This design is an antibody Fv, a heavy and a light variable domain, aimed at a YdhG-like domain-containing protein from Cytophagales. No binding was measured for anything described here: the structures and the effects alike are computed. Residues are numbered straight along each chain as shown.

Target: MTVRTFIADQPSPQREIMTILRSWILDLGQHIQEKISAKIPYFYFYGPLCYLHAQRDGVDLGFTKGYELTDEEKLLESRGRKHVKTITFFSVTQLEEQEESLRHILNEAAILNEYRFRQQQKKKAK

Starting design: VH: EVQLVESGGGLMRPGGSLKLSCAASGFTFSSYGMSWVRQTPEKRLEWVAYISSRGSRKYYADTEKGRFTISRDNAKNTLYLQLSSLKIEDTAMYYCVRLDYYTFRFEYWGQGTSVTVSS VL: DIKMTQSPSSMYASLGERVTFTCKASQDVLIFFSWFQQRPGKSPKTLIYRDDKLEDGVPSRFSGSGSGQDYSLTISSLEYEDMGVYFCLQLLRRPYTFGGGTKLELK

The antibody sat on a largely helical face of the target, running from E97 to R118, and also touched a nearby loop containing T70, E72 and E73. The heavy chain covered the acidic end. Its second CDR placed S52 and S53 by the target's E100, R54 by E99, and R57 and Y59 by E73. Its third CDR laid Y101, Y102 and F104 along the helix around R103, H104, N107, E108 and I111. The light chain took the greasier end, with L30, I31 and F32 of its first CDR against E108, I111, L112 and Y115, and R50 of its second CDR against I111. R94, in its third CDR, formed a salt bridge with E72 in the loop. In each trial below, one substitution was compared with the reference, meaning the best design so far.

Trial 1 was heavy S52I, in the second CDR. It was predicted to weaken binding by a large margin, so the reference stayed the starting design. S52 had made a hydrogen bond to the target's E100. With isoleucine there, the model no longer settled on a trustworthy placement of the antibody, so there were no new contacts to read. A likely reason is polarity: serine can hydrogen-bond to an acidic side chain, while isoleucine offers only hydrocarbon.

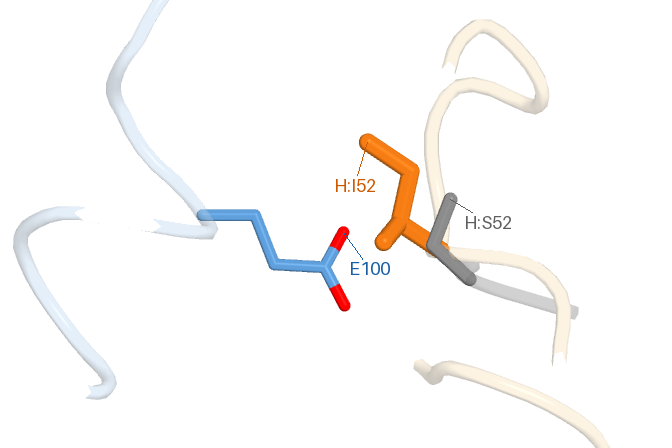
Heavy S52I beside the target's E100, with the old side chain in gray, the new one in orange and the target residue in blue. The close-ups each come from a single predicted structure, whose polar contacts are dashed; the text counts only contacts that most of the models share.

Trial 2 was light I31P, in the first CDR. It outperformed the reference in silico by a large margin and became the new reference, so P31 was carried forward. The contacts do not account for this. I31 had packed against the target's I111 and Y115, whereas P31 kept only Y115, and neighboring L30 lost its packing on L112. Proline does stiffen a backbone, which might suit this loop, but nothing in the modelled contacts shows that this was the cause.

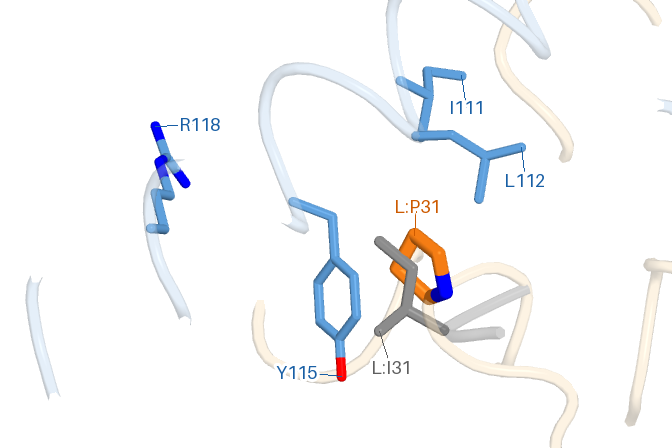
Light I31P near the target's I111, L112, Y115 and R118.

Trial 3 was heavy S53K, in the second CDR. Its predicted binding was about the same as the reference's, and the reference was kept. S53 had only grazed the target's E100. The lysine formed a salt bridge with E99 and a hydrogen bond from its own backbone to E100, while neighboring S52 came to pack on E100. Opposite charges attract, so the new salt bridge makes sense, yet it brought no predicted gain. Perhaps its benefit was offset elsewhere, though the contacts do not show where.

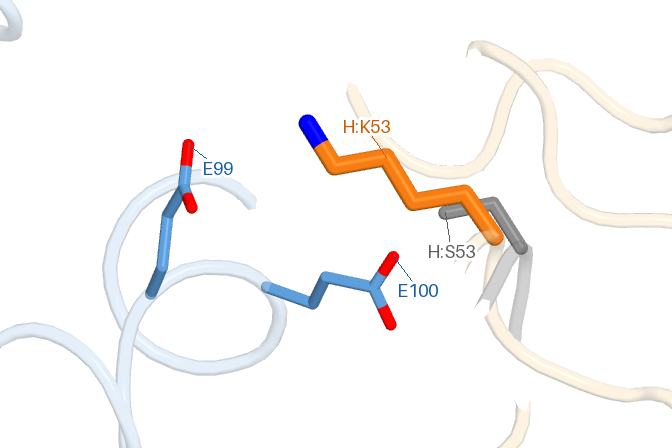
Heavy S53K facing the target's E99 and E100.

Trial 4 was heavy F104M, in the third CDR. This substitution was expected to reduce affinity by a large margin, and the reference did not change. F104 had packed across the target's H104, N107, E108 and I111, while M104 held on to only H104 and I111. Around it, E100 lost its contacts with heavy Y50, Y101 and Y102 and was met by S52, S53 and R54 instead. Methionine is also hydrophobic, so greasiness alone was probably not enough here. The broad aromatic ring of phenylalanine seems to have mattered.

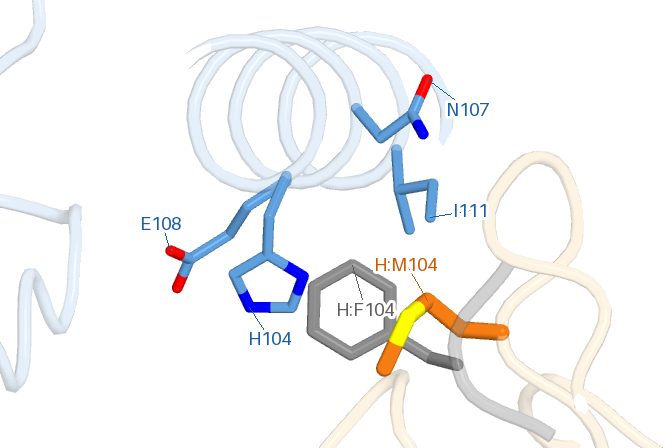
Heavy F104M over the target's H104, N107, E108 and I111.

Trial 5 was heavy Y50K, in the second CDR. It underperformed the reference in silico by a plain margin and was not kept. In the reference, Y50 made a hydrogen bond to the target's E100. K50 lost it and made only slight contact with H104, while E100 again passed from Y101 and Y102 to S52, S53 and R54. A positive charge might look like a natural partner for a glutamate, but the model formed no salt bridge between them. The loss of the tyrosine's polar contact is a plausible reason for the decline.

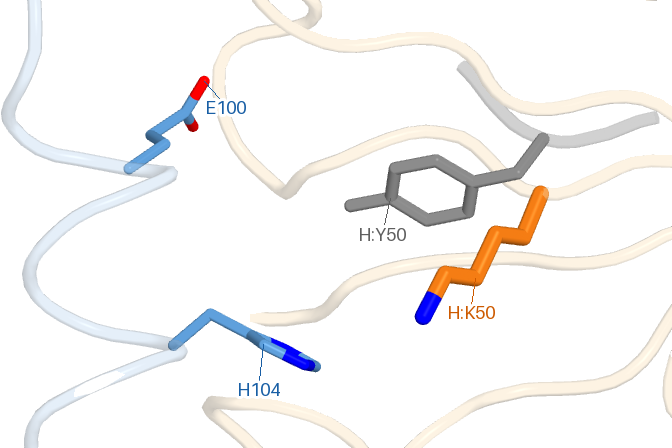
Heavy Y50K near the target's E100 and H104.

Trial 6 was heavy Y101T, in the third CDR. It was predicted to impair binding, again plainly, and the reference stood. Y101 had packed on the target's E100 and H104. T101 had just a faint touch on H104 and N107, and both Y50 and Y102 lost their contacts with E100, which S52, S53 and R54 took up. Threonine is much smaller than tyrosine and has no ring, so the likeliest explanation is lost surface against the helix.

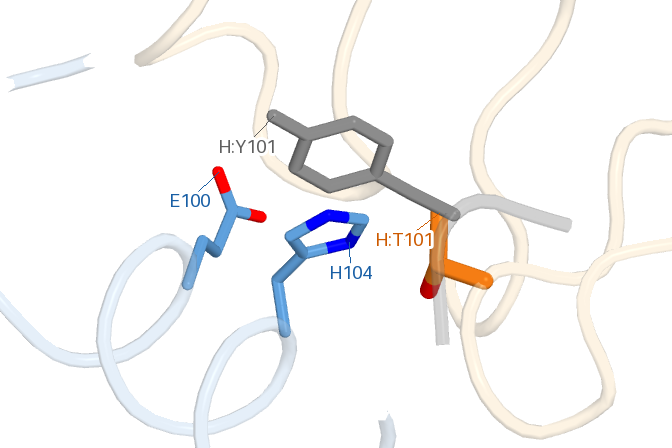
Heavy Y101T by the target's E100 and H104.

Trial 7 was heavy Y59F, in the second CDR. Predicted affinity was essentially unchanged, and the reference stayed in place. Y59 had both packed on the target's E73 and made a hydrogen bond to it. Phenylalanine, which is tyrosine without the hydroxyl, kept the packing and gave up the hydrogen bond. That bond therefore appears to have contributed little to the predicted result.

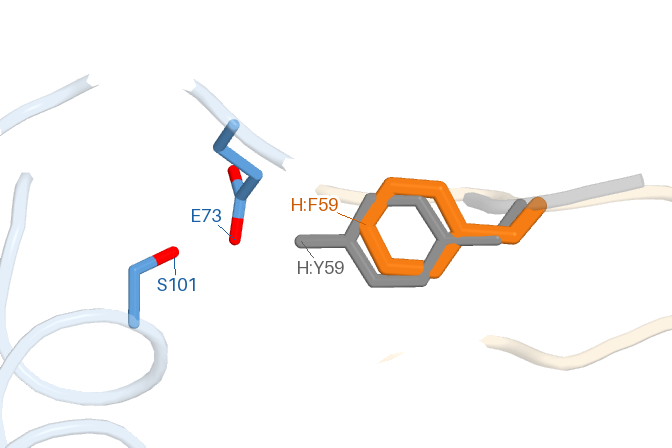
Heavy Y59F near the target's E73 and S101.

Trial 8 was light R94Q, in the third CDR. It was expected to reduce affinity, by a plain margin, and was set aside. R94 had held the target's E72 in three ways: a hydrogen bond from its backbone, packing, and a salt bridge. Q94 preserved the first two but, being uncharged, could not form the salt bridge. Losing that charge pairing is the simplest explanation, although contacts to E100 also shifted on the heavy chain, from Y50 and Y101 to S53 and S56.

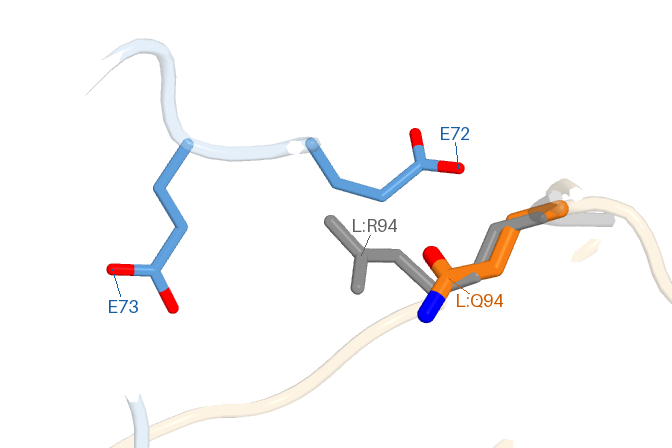
Light R94Q facing the target's E72 and E73.

Trial 9 was heavy Y59I, a second test of this position in the second CDR. It matched the reference in silico, and the reference was retained. Y59 had packed on and hydrogen-bonded to the target's E73, while I59 had no lasting contact with the target at all. Nearby, heavy R57 gave up a hydrogen bond to Q98 and gained a salt bridge with E100, which may have compensated. Taken with Y59F, this suggests that the contacts with E73 were not critical to the prediction.

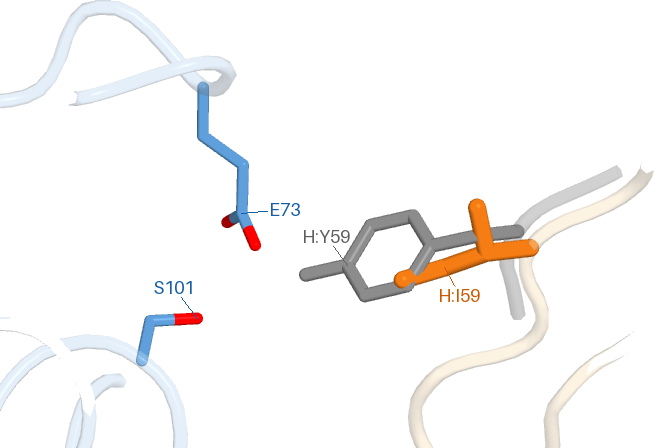
Heavy Y59I near the target's E73 and S101.

Trial 10 was light R50Y, in the second CDR. It was predicted to weaken binding plainly, and the reference held. The contacts explain little here, because arginine and tyrosine both packed on the target's I111. Elsewhere, light D52 gained a salt bridge with K122, and E100 traded its hydrogen bond with heavy Y50 for one with S53. Tyrosine does lack arginine's positive charge, but the reference showed no charge pairing at this position that could have been lost.

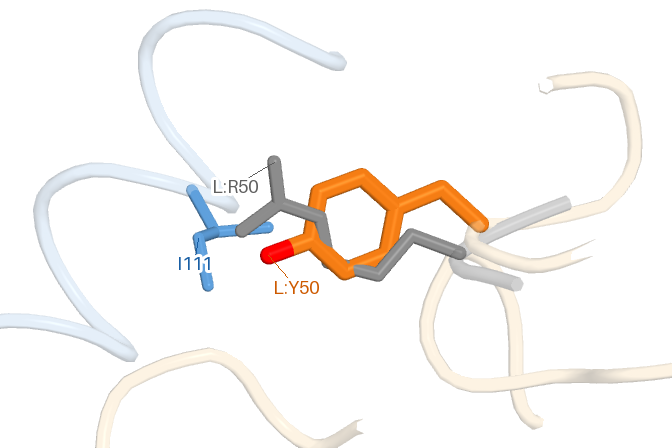
Light R50Y against the target's I111.

Trial 11 was heavy T103Q, in the third CDR. It was predicted to improve binding by a plain margin and became the new reference, so Q103 joined light P31. T103 had no steady contact with the target. Q103 made a hydrogen bond to N107, and neighboring Y102 gained packing on H104 and N107. Glutamine is longer than threonine and ends in a polar amide, which probably let it reach a polar partner that threonine had left unused.

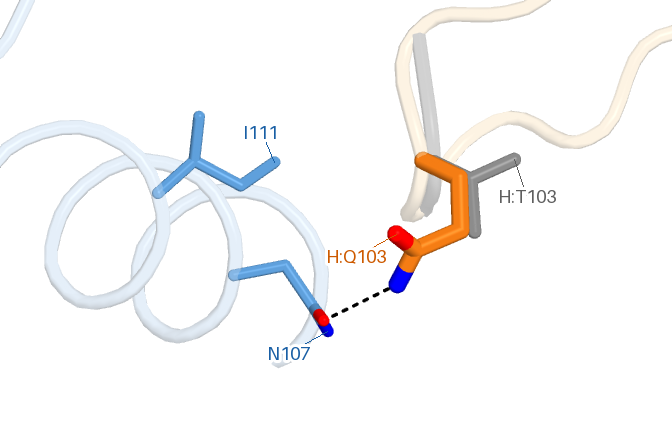
Heavy T103Q near the target's N107 and I111.

Trial 12 was light L30G, in the first CDR. The model saw no real difference from the reference, which was left unchanged. L30 had packed on the target's Y115. G30, with no side chain to offer, only skimmed L112 and Y115, while neighboring P31 picked up packing on I111. That new contact may have made up for the lost leucine.

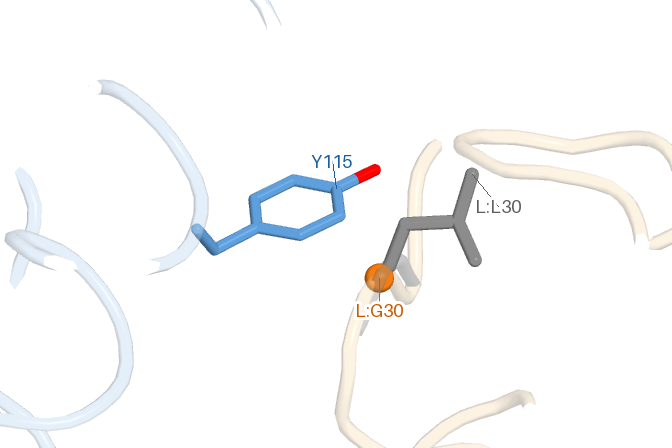
Light L30G beside the target's Y115.

Trial 13 was light R94N, a return to the third-CDR arginine. It underperformed in silico, plainly, and the reference remained. N94 kept the backbone hydrogen bond to the target's E72 and the packing on it, and even added a hydrogen bond from its side chain. What it lacked was the salt bridge. As with glutamine, a neutral polar side chain did not replace the arginine, which points to positive charge as the feature that counted.

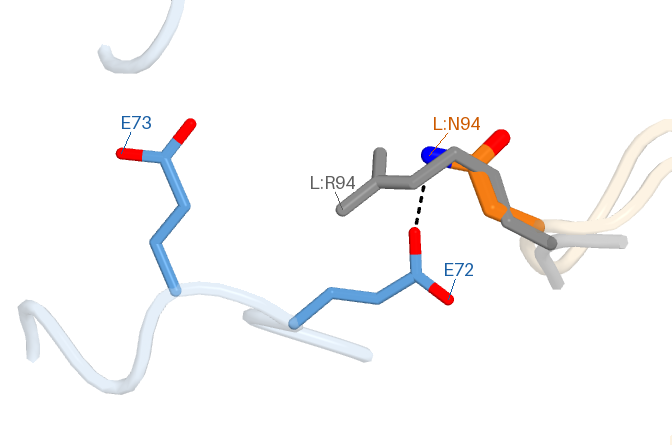
Light R94N facing the target's E72 and E73.

Trial 14 was heavy Y102N, in the third CDR. Its predicted affinity was level with the reference's, so the reference was not replaced. Y102 had packed on the target's E100, R103, H104 and N107. N102 still packed on R103 and N107, and its side chain made a hydrogen bond to the backbone of H104. Contacts to E100 moved from Y50 and Y101 to S52 and S56. The new polar contact may have balanced the lost aromatic surface.

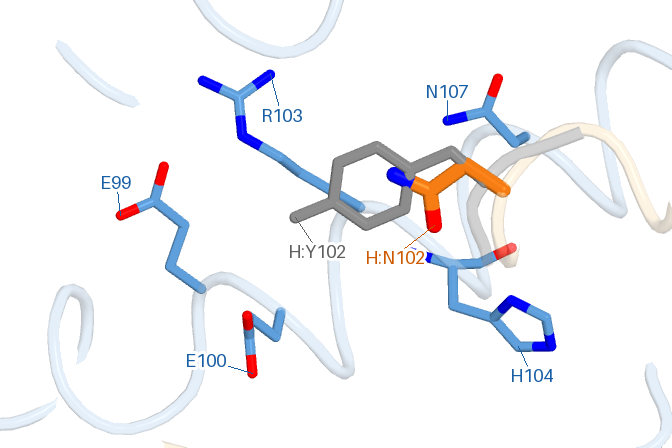
Heavy Y102N among the target's E99, E100, R103, H104 and N107.

The best design overall was therefore the start plus light I31P and heavy T103Q, and it is predicted to bind far better than the start.

Final design: VH: EVQLVESGGGLMRPGGSLKLSCAASGFTFSSYGMSWVRQTPEKRLEWVAYISSRGSRKYYADTEKGRFTISRDNAKNTLYLQLSSLKIEDTAMYYCVRLDYYQFRFEYWGQGTSVTVSS VL: DIKMTQSPSSMYASLGERVTFTCKASQDVLPFFSWFQQRPGKSPKTLIYRDDKLEDGVPSRFSGSGSGQDYSLTISSLEYEDMGVYFCLQLLRRPYTFGGGTKLELK

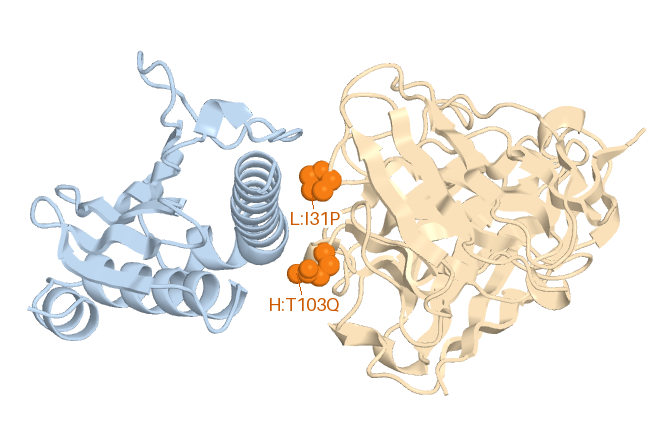
The whole final complex, with the target in pale blue, the antibody in pale orange and the side chains that differ from the start shown as orange spheres.

What does this target want from a binder? Along the helix around H104, N107, E108 and I111, the predictions favor broad aromatic side chains at heavy Y101 and F104; a small threonine at the first and a flexible methionine at the second both cost predicted affinity. Heavy Y102 was more forgiving, since asparagine served about as well. Between them, position 103 favored a side chain long and polar enough to reach N107, as glutamine did.

Around the acidic E100, the predictions favor small and polar at heavy S52 and tyrosine at heavy Y50. Isoleucine at the first and lysine at the second are best avoided, and S53K shows that an added salt bridge is no guarantee of a gain. Heavy Y59 looks like a place with freedom to vary, as neither phenylalanine nor isoleucine changed the prediction much.

On the light chain, R94 should keep its positive charge for E72, because both neutral replacements fell short. R50 is also best kept, though the reason is unclear. Proline at position 31 is strongly favored, again without a clear explanation in the contacts, while L30 could shrink to glycine at little predicted cost. Light F32 and heavy R57 also touch the target in the final model, but neither was varied, so their importance remains open.